Editing a nanobody against ribosome-binding factor A

The target is ribosome-binding factor A from Geobacillus kaustophilus: MNIRATRVGEQMKKELSDIISRRLKDPRIGFVTVTDVRVTGDLQQAKVYISVLGDDKQRENTLKALEKAKGFIRSEIGQRIRLRKTPEIFFEIDETMEYGSRIEQLIRQISSDDHPAKEADGEPNNG

The starting nanobody, numbered sequentially along its chain: EVQLVESGGRLVRTGGSLRLSCAASGRTSDIVQIGWFRQAPGKEREVVAAIYSDSGATWHADFVKGRFTISRDNAKNTVYLQMNSLKPEDTAVYYCAAQTFDSYTGEQSIYWGQGTQVTVSS

This is the structural model for those sequences.
């Protein structure tokens, strides 16, 4: 695995989390968690996986708002991570979070009669 | 480590009004936004409204637009949901949630309250 691309991805995850949480002033962007950032080996492209709390309409609206803000986001990244060229950013919904959440909901529905012994937090941490 | 406590949920008649409160404590300086969510039995949890800590900008879901208003009182670290013109469809457990970001570690977290039941009778 390319160690440089991995390190840039980890750094971008931290910086994108801050930018999306604190620097975007678009209220249509809901509760967004950056779950992973995968950078190509040539450092030219970055795929940003996000989890959005809410229904499909909230996810769609959030993606549209993030796409509209791409220029600002890329500019902020370029100031924070000193690369020769800032990777091009592509946002994608993290489907593994949605699948796992669906299975957890089904398990909760079955398990609600048994009353769990510990307060292990299940949902709603991932929607 | 943020704690959220909701209050104000009760039984009200169709057309009535109710104000929910969400009191935040702990590391409240890390809070980026606070939102209200609701969940009716057998349905997915849905976002109702949210307010950003820095700008105070608000957002309301289309299904509550004109009826519900999110607001805050900074002196009390409390966020409110004013609910007017209530309908039976608004019956749900209402949850307050806070998103935090730790600028030192880069960690994002979401904290939930325990929920408060709102029941709207015909």
């Amino acid at each position: 695995m390319n160690i440089r691309a991995t390190r840039v991805g980890e750094q971008m995850k931290k910086e994108l989390s801050d930018i999306i949480s604190r620097r975007l002033k678009d209220p249509r962007i809901g509760f967004v968690t950056v779950t992973d950032v995968r950078v190509t080996g040539d450092l030219q492209q970055a795929k940003v996986y996000i989890s959005v709390l809410g229904d499909d309409k909230q996810r769609e609206n959030t993606l549209k708002a993030l796409e509209k803000a791409k220029g600002f986001i890329r500019s902020e990244i370029g100031q924070r991570i000193r690369l020769r060229k800032t990777p091009e950013i592509f946002f994608e919904i993290d489907e593994t979070m949605e699948y796992g959440s669906r299975i957890e909901q089904l398990i909760r529905q079955i398990s609600s009669d048994d009353h769990p012994a510990k307060e292990a937090d299940g949902e709603p941490n991932n929607g | 480590e943020v704690q959220l406590v909701e209050s104000g949920g009760r039984l009200v008649r169709t057309g009535g009004s109710l104000r929910l409160s969400c009191a935040a404590s702990g590391r409240t300086s890390d809070i980026v936004q606070i939102g209200w969510f609701r969940q009716a039995p057998g349905k997915e949890r849905e976002v109702v409204a949210a307010i950003y800590s820095d700008s105070g900008a608000t957002w309301h879901a289309d299904f509550v637009k004109g009826r519900f208003t999110i607001s805050r009182d900074n002196a009390k670290n409390t966020v409110y949901l004013q609910m007017n013109s209530l309908k039976p469809e608004d019956t749900a457990v209402y949850y307050c949630a806070a998103q935090t970001f730790d600028s030192y570690t880069g960690e994002q977290s979401i904290y939930w309250g325990q929920g408060t039941q709102v029941t709207v009778s015909s």

All structures and outcomes here are a model's predictions, unverified by experiment.

What happens when the binder gets lysine in place of Gln33, isoleucine in place of Phe101 and aspartate in place of Tyr104? Gln33 hydrogen-bonds to the target's Gly30 backbone and rests on Phe31, Phe101 lies against target Ser17 and Asp18, and Tyr104 grazes target Lys14. Predicted affinity is about the same, so the starting sequence remains the working design. Lys33 adds a bond to the target's Ile29 backbone while binder Gln108 loses its bond to target Val32, so gains and losses may cancel.

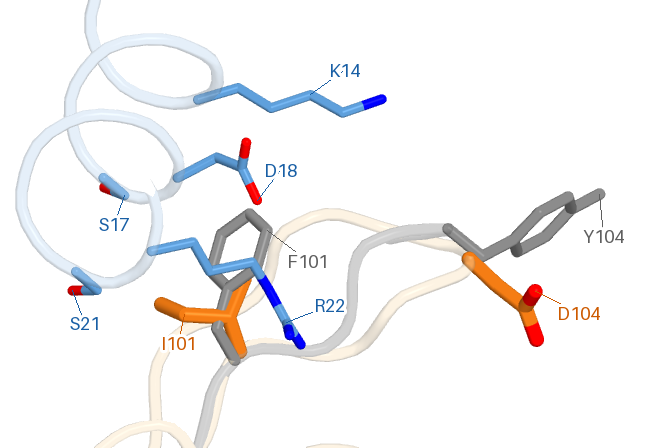
Isoleucine in place of Phe101 and aspartate in place of Tyr104, with old side chains gray, new ones orange, and target residues including Lys14, Ser17 and Asp18 blue. The close-ups each come from a single predicted structure, whose polar contacts are dashed; the discussion ignores those that don't recur across predictions.

What about leucine in place of Phe101 alone, in CDR3, against Ser17 and Asp18 of the target's helix? This edit is predicted to strengthen binding and enters the working design. Leucine keeps those contacts, the binder shifts, and its Gln99 gains a hydrogen bond to target Thr33. The smaller hydrophobic side chain may let the loop settle more comfortably.

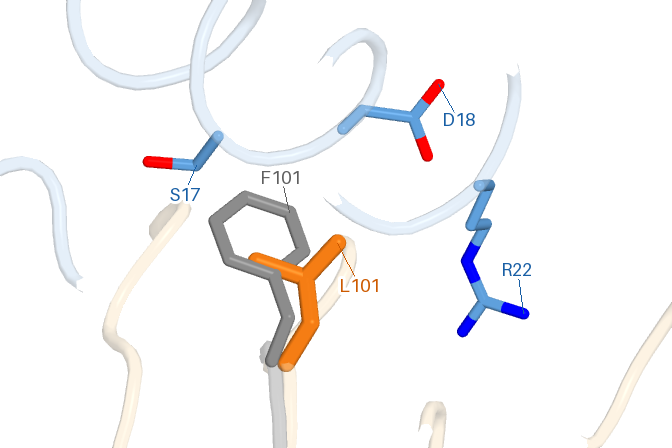
Leucine in place of Phe101 beside target Ser17, Asp18 and Arg22, with the old binder laid onto the new pose.

How does the binder fare with tyrosine in place of Val32, tryptophan in place of Ile34 and tryptophan in place of Gln99? Val32 meets target Ser21 and Arg22, Ile34 brushes target Phe31, and Gln99 rests on that ring while bonding to target Val32 and Thr33. Predicted affinity is far lower. The mutant cannot be placed reliably on the target, perhaps because of crowding, though no single edit can be blamed.

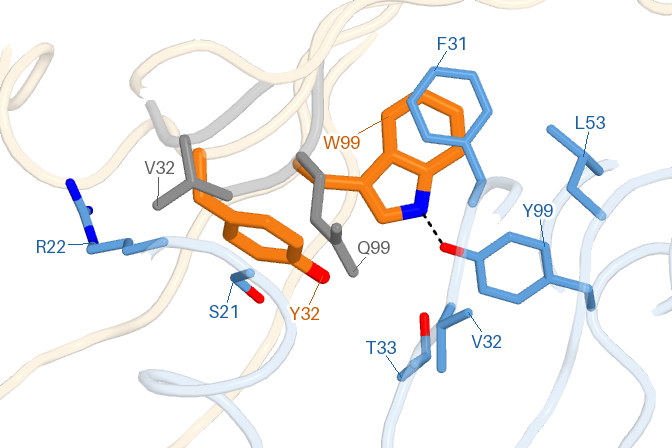
Tryptophan in place of Gln99 and tyrosine in place of Val32, near target Ser21, Arg22 and Phe31.

What does lysine in place of Gly106 do, where CDR3 only skims target Lys14 and Ser17? The mutant is expected to be a stronger binder and becomes the working design. Lysine lies along target Lys14 and Asp18 and forms a salt bridge with Glu15. These gains apparently outweigh the like charge of nearby target Arg80 and the loss of hydrogen bonds to target Thr33 and Lys14.

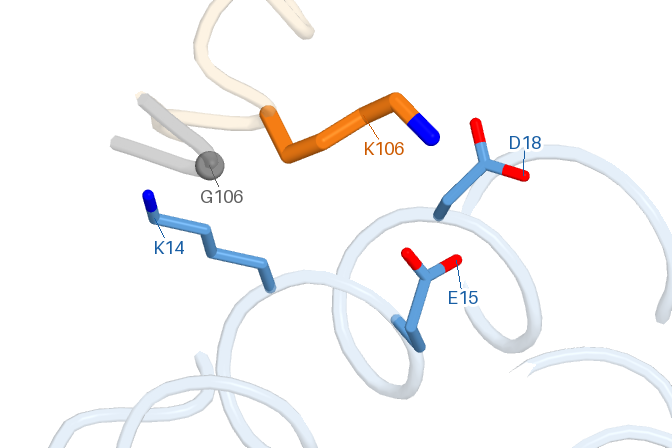
Lysine in place of Gly106, with target Lys14, Glu15 and Asp18.

What follows from leucine in place of Gln33, glutamate in place of Gln99 and tyrosine in place of Lys106? The glutamines bond to the target's backbone on either side of Phe31, and the lysine pairs with target Glu15. Together the edits are predicted to weaken binding. Glu99 keeps its backbone bond, but Leu33 has no side-chain donor and Tyr106 cannot form the salt bridge. Either loss could contribute.

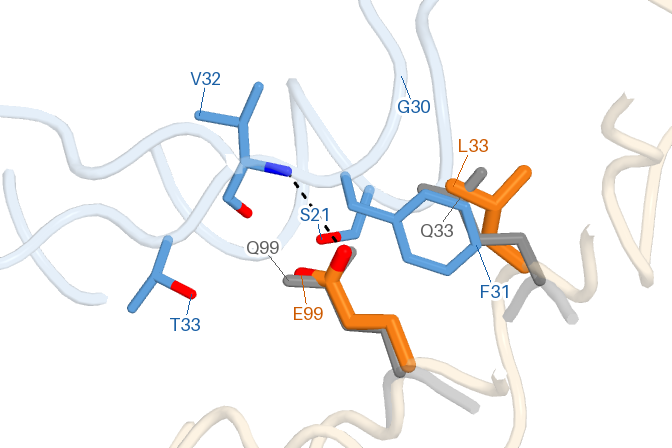
Glutamate in place of Gln99 and leucine in place of Gln33, around target Gly30, Phe31 and Val32.

What is the effect of alanine in place of Ser109, a CDR3 residue with no lasting target contact? Predicted affinity is essentially unchanged, and the working design keeps serine. Alanine only brushes target Ile110, and although contacts elsewhere rearrange, the hydroxyl seems to matter little.

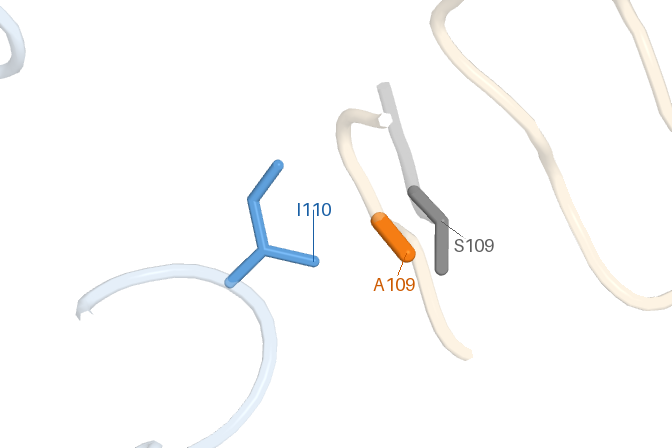
Alanine in place of Ser109, near target Ile110.

How does threonine in place of Gln108 compare? This CDR3 glutamine hydrogen-bonds to Ser17 and Ser21 in the target's helix and to the backbone of Val32 and Val34 in its strand. Predicted affinity is lower. Threonine makes only glancing contact with target Ser17, Ser21 and Thr33, and is probably too short to link helix and strand.

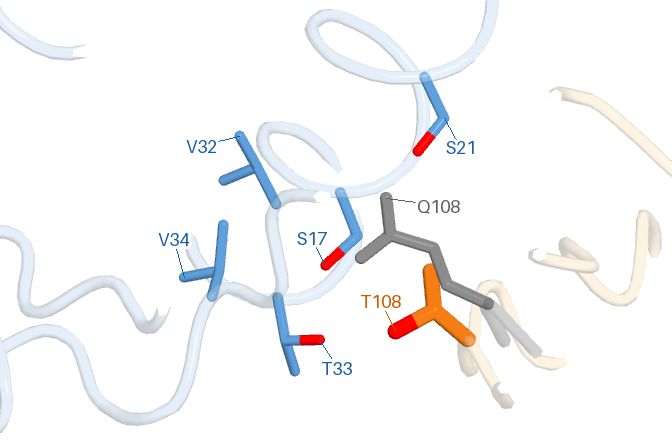
Threonine in place of Gln108, with target Ser17, Ser21, Val32 and Val34.

And phenylalanine in place of Gln33, the CDR1 residue that bonds to target Gly30 and leans on Phe31? This mutant is expected to be a much weaker binder. The ring touches both residues but cannot make the backbone bond, and binder Gln108 loses its bond to target Ser17. Nonpolar bulk seems a poor substitute for a hydrogen-bond donor here.

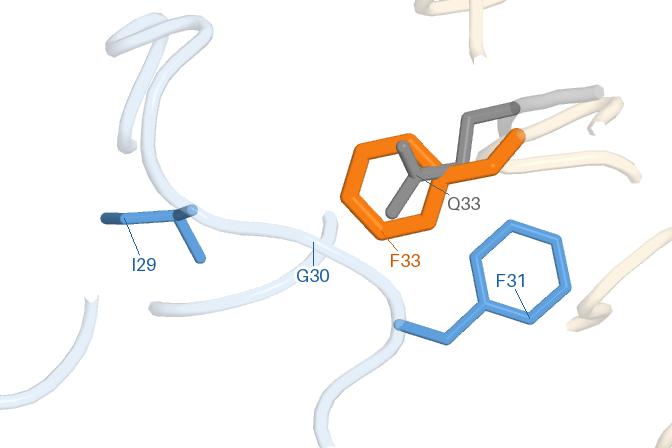
Phenylalanine in place of Gln33, beside target Ile29, Gly30 and Phe31.

What if the binder carries leucine in place of Val32, methionine in place of Gln33 and aspartate in place of Ala50? Val32 sits against target Ser21 and Arg22, Gln33 bonds to target Gly30, and Ala50 just reaches target Phe31. The combination is predicted to weaken binding greatly. Leu32 keeps valine's contacts, but the Gly30 bond disappears, as does binder Tyr52's bond to target Asp26. Asp50 also puts a charge beside a hydrophobic ring, a possible cost that cannot be separated from the others.

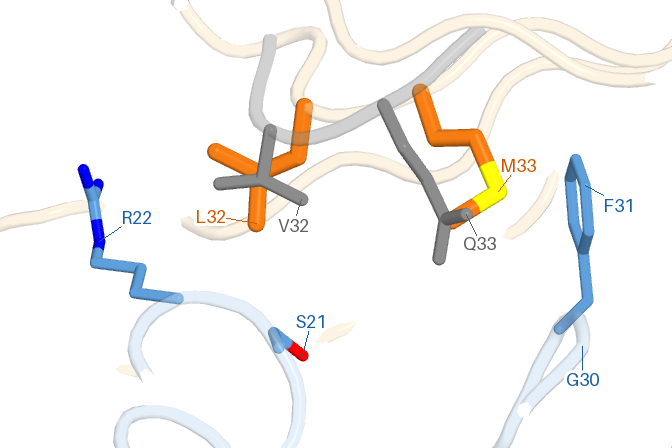
Leucine in place of Val32 and methionine in place of Gln33, with target Ser21, Arg22, Gly30 and Phe31.

What comes of phenylalanine in place of Gly35, a binder residue in faint contact with target Phe31? Predicted affinity is much lower. No dependable bound arrangement emerges, so there are no new contacts to interpret. Glycine has no side chain, and there may simply be no room for a ring.

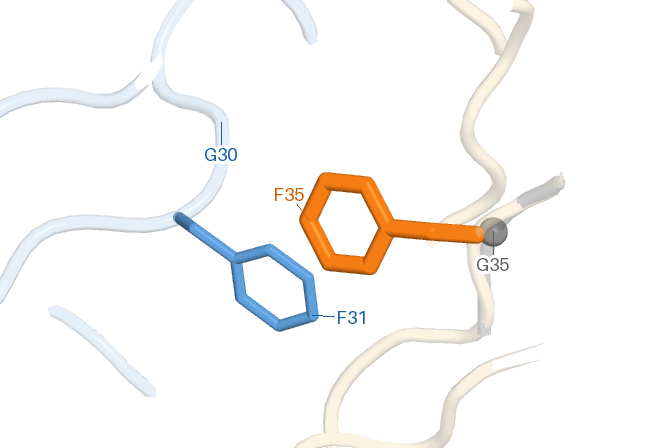
Phenylalanine in place of Gly35 near target Gly30 and Phe31, with the old binder laid onto the new pose.

How do tyrosine in place of Trp59, aspartate in place of Leu101 and tryptophan in place of Ile110 act together? Trp59 covers target Pro27 and Arg28, Leu101 lies on target Ser17, Asp18 and Arg22, and Ile110 meets target Leu53. A far weaker binder is expected. The nanobody shifts, with Tyr59 bonding to target Gln58, Trp110 touching target Phe31, and Gln33 losing its backbone bond. Asp101 forms a salt bridge with target Arg22 but sits near Asp18, so repulsion may be part of the cost.

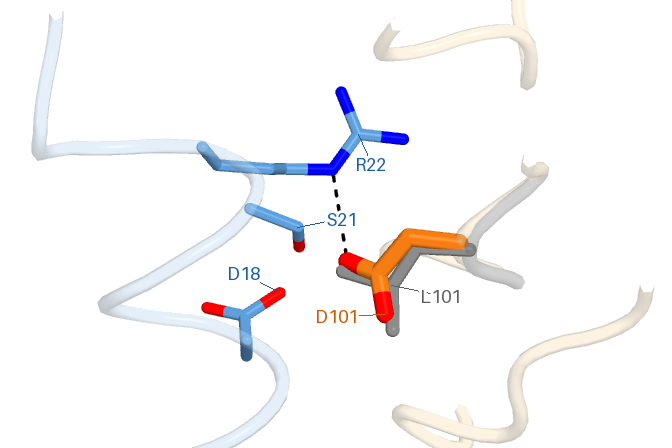
Aspartate in place of Leu101 beside target Asp18, Ser21 and Arg22, with the old binder laid onto the new pose.

What about alanine in place of Gln33, at its contact with target Gly30 and Phe31? The edit is predicted to weaken binding. Alanine still touches Phe31, but the Gly30 bond is gone, along with binder Tyr52's bond to target Asp26. The penalty is milder than phenylalanine's, suggesting that losing the donor hurts and a bulky ring hurts further.

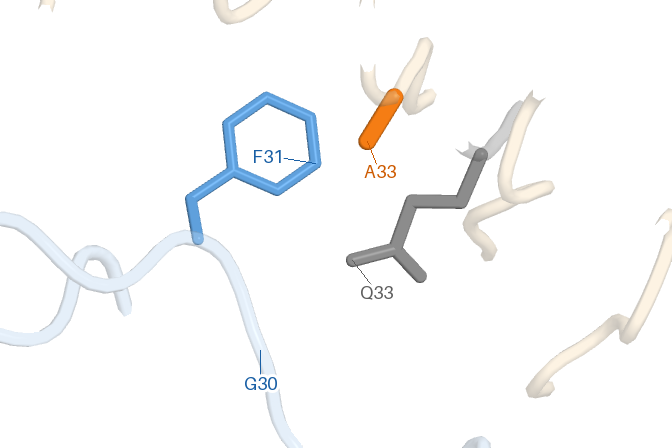
Alanine in place of Gln33, next to target Gly30 and Phe31.

Where do lysine in place of Gln33, isoleucine in place of Leu101 and glycine in place of Lys106 lead? Gln33 bonds to target Gly30, while Leu101 and Lys106 line the target's helix. Predicted affinity is far lower. Lys33 bonds to the backbone of target Ile29 and Gly30, but Ile101 retains only target Ser17, Gly106 gives up the salt bridge, and binder Gln108 loses part of its network. The reduced hold on the helix is a plausible cause.

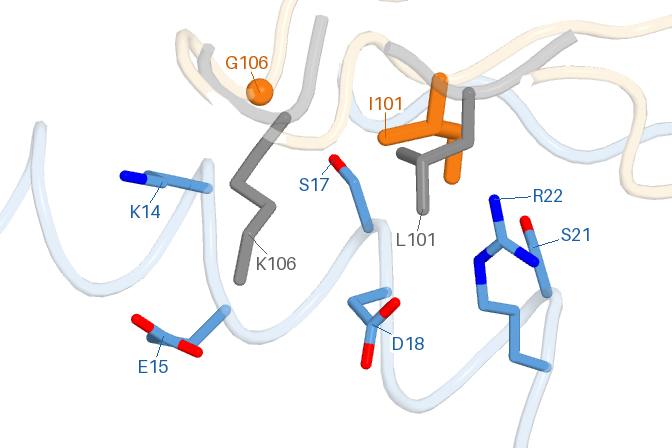
Isoleucine in place of Leu101 and glycine in place of Lys106, along target Lys14, Glu15, Ser17 and Asp18.

What does tyrosine in place of Gln99 bring, where the glutamine rests on target Phe31 and bonds to the target's Val32 backbone? It is predicted to weaken binding sharply. Tyrosine keeps those contacts and adds bonds to target Thr33, so its own contacts do not explain the result. It may disturb its neighbors, since binder Gln33 trades target Gly30 for Ile29 and binder Leu101 leaves target Arg22.

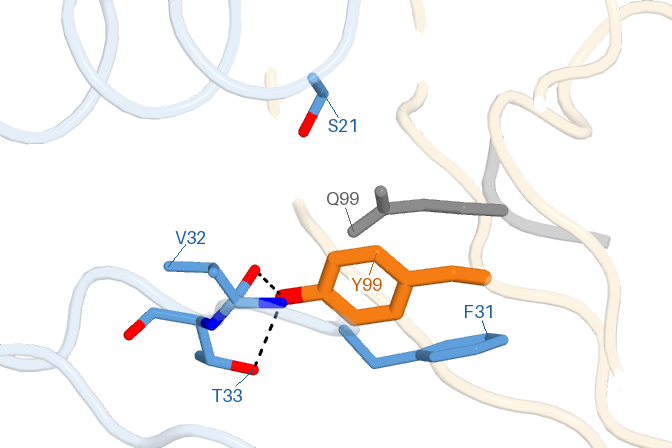
Tyrosine in place of Gln99, with target Phe31, Val32 and Thr33.

How does the binder respond to asparagine in place of Gln108, its link between the target's helix serines and strand backbone? The mutant is expected to be a far weaker binder. Asparagine bonds only to target Ser21. It offers the same amide on a chain one carbon shorter, so, as with threonine, reach is the likely problem.

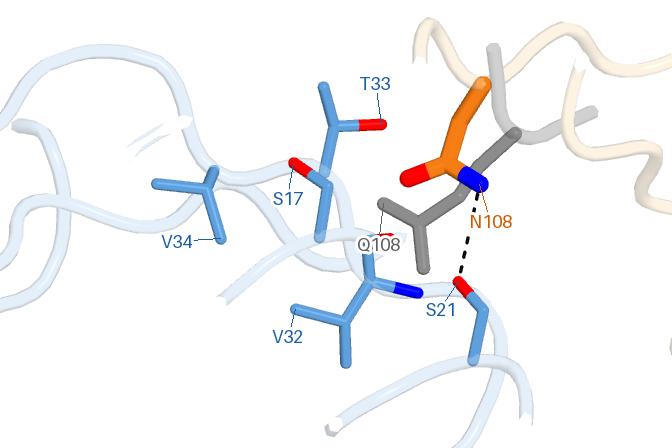
Asparagine in place of Gln108, among target Ser17, Ser21, Val32 and Val34.

And valine in place of Leu101, which spans target Ser17, Asp18 and Arg22? Predicted affinity is lower. Valine's side chain meets only Asp18, although its backbone bonds to Arg22. Leucine may have the length to cover this stretch of helix without the bulk of phenylalanine.

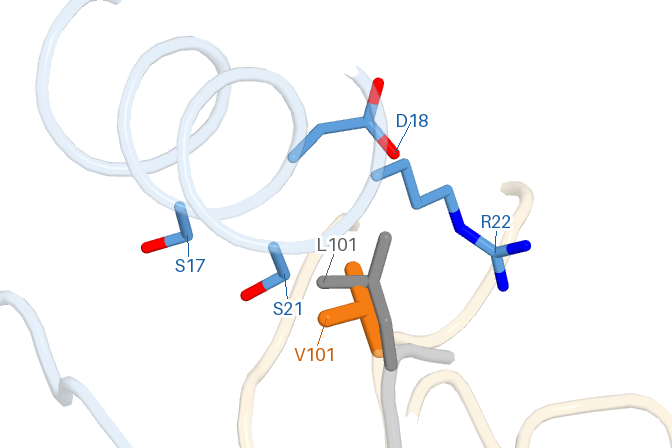
Valine in place of Leu101, against target Ser17, Asp18 and Arg22.

What happens with threonine in place of Val32, lysine in place of Gln33 and alanine in place of Thr58? Val32 touches target Ser21 and Arg22, Gln33 bonds to target Gly30, and Thr58 grazes target Pro27. Predicted affinity is higher, and all three edits join the working design. Thr32 and Ala58 keep much the same contacts, Lys33 bonds to the backbone of target Ile29 as well as Gly30, and binder Ala50 settles onto target Phe31. Lysine's amino group suits backbone carbonyls and may help, but it is never tested alone, and earlier mutants containing it bring no gain.

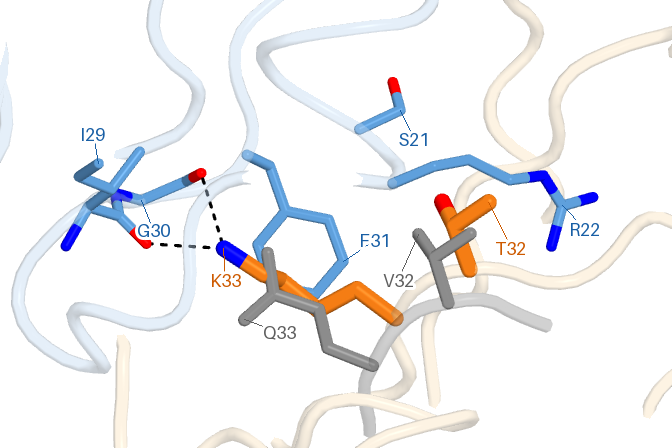
Lysine in place of Gln33 and threonine in place of Val32, with target Ser21, Arg22, Ile29 and Gly30.

How does tyrosine in place of Gln99 behave in this working design, where the glutamine touches target Phe31 and bonds to target Val32 and Thr33? It is again predicted to weaken binding greatly. Tyrosine bonds to the strand, but the binder shifts, its Val47 and Trp112 leaving target Gln58 and Leu53. The ring probably fits only at the expense of the surrounding interface.

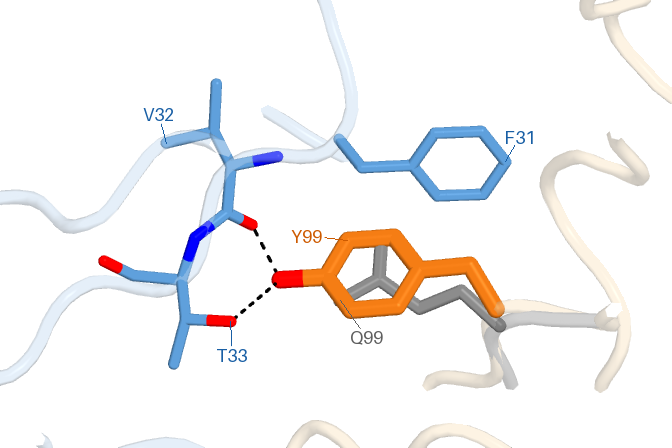
Tyrosine in place of Gln99 beside target Phe31, Val32 and Thr33, with the old binder laid onto the new pose.

The best design overall carries Thr32, Lys33, Ala58, Leu101 and Lys106. Its interface is modelled with confidence, and its predicted affinity is far higher than the starting nanobody's: EVQLVESGGRLVRTGGSLRLSCAASGRTSDITKIGWFRQAPGKEREVVAAIYSDSGAAWHADFVKGRFTISRDNAKNTVYLQMNSLKPEDTAVYYCAAQTLDSYTKEQSIYWGQGTQVTVSS

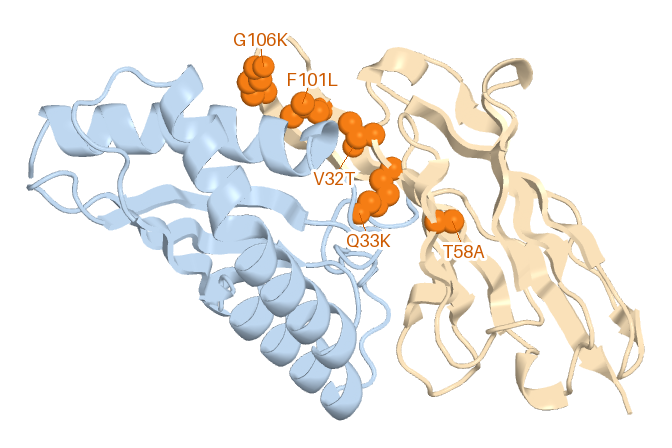
The whole final complex, with the target pale blue, the binder pale orange and side chains that differ from the start as orange spheres.

The predictions favor a binder that holds the target's helix from Lys14 to Arg22 while hydrogen-bonding to its backbone from Ile29 to Val34. In the binder, that means a glutamine at 108 long enough to bridge the two, leucine at 101 to cover the helix, and lysine at 106 to reach its acidic residues, with target Asp18 as the salt-bridge partner in the final model. Binder position 33 does best with a long hydrogen-bond donor, lysine or glutamine, and position 99 with glutamine. Around these, binder Phe37, Ala50, Ile110 and Trp112 cover the hydrophobic patch of target Phe31 and Leu53, and binder Tyr52 and Trp59 meet the target loop around Pro27, though none of these is tested alone.

The predictions disfavor shorter side chains at binder position 108, valine at 101, nonpolar residues at 33, and aromatic rings at 35 or 99. Added local contacts seem to help only when the rest of the interface can accommodate them.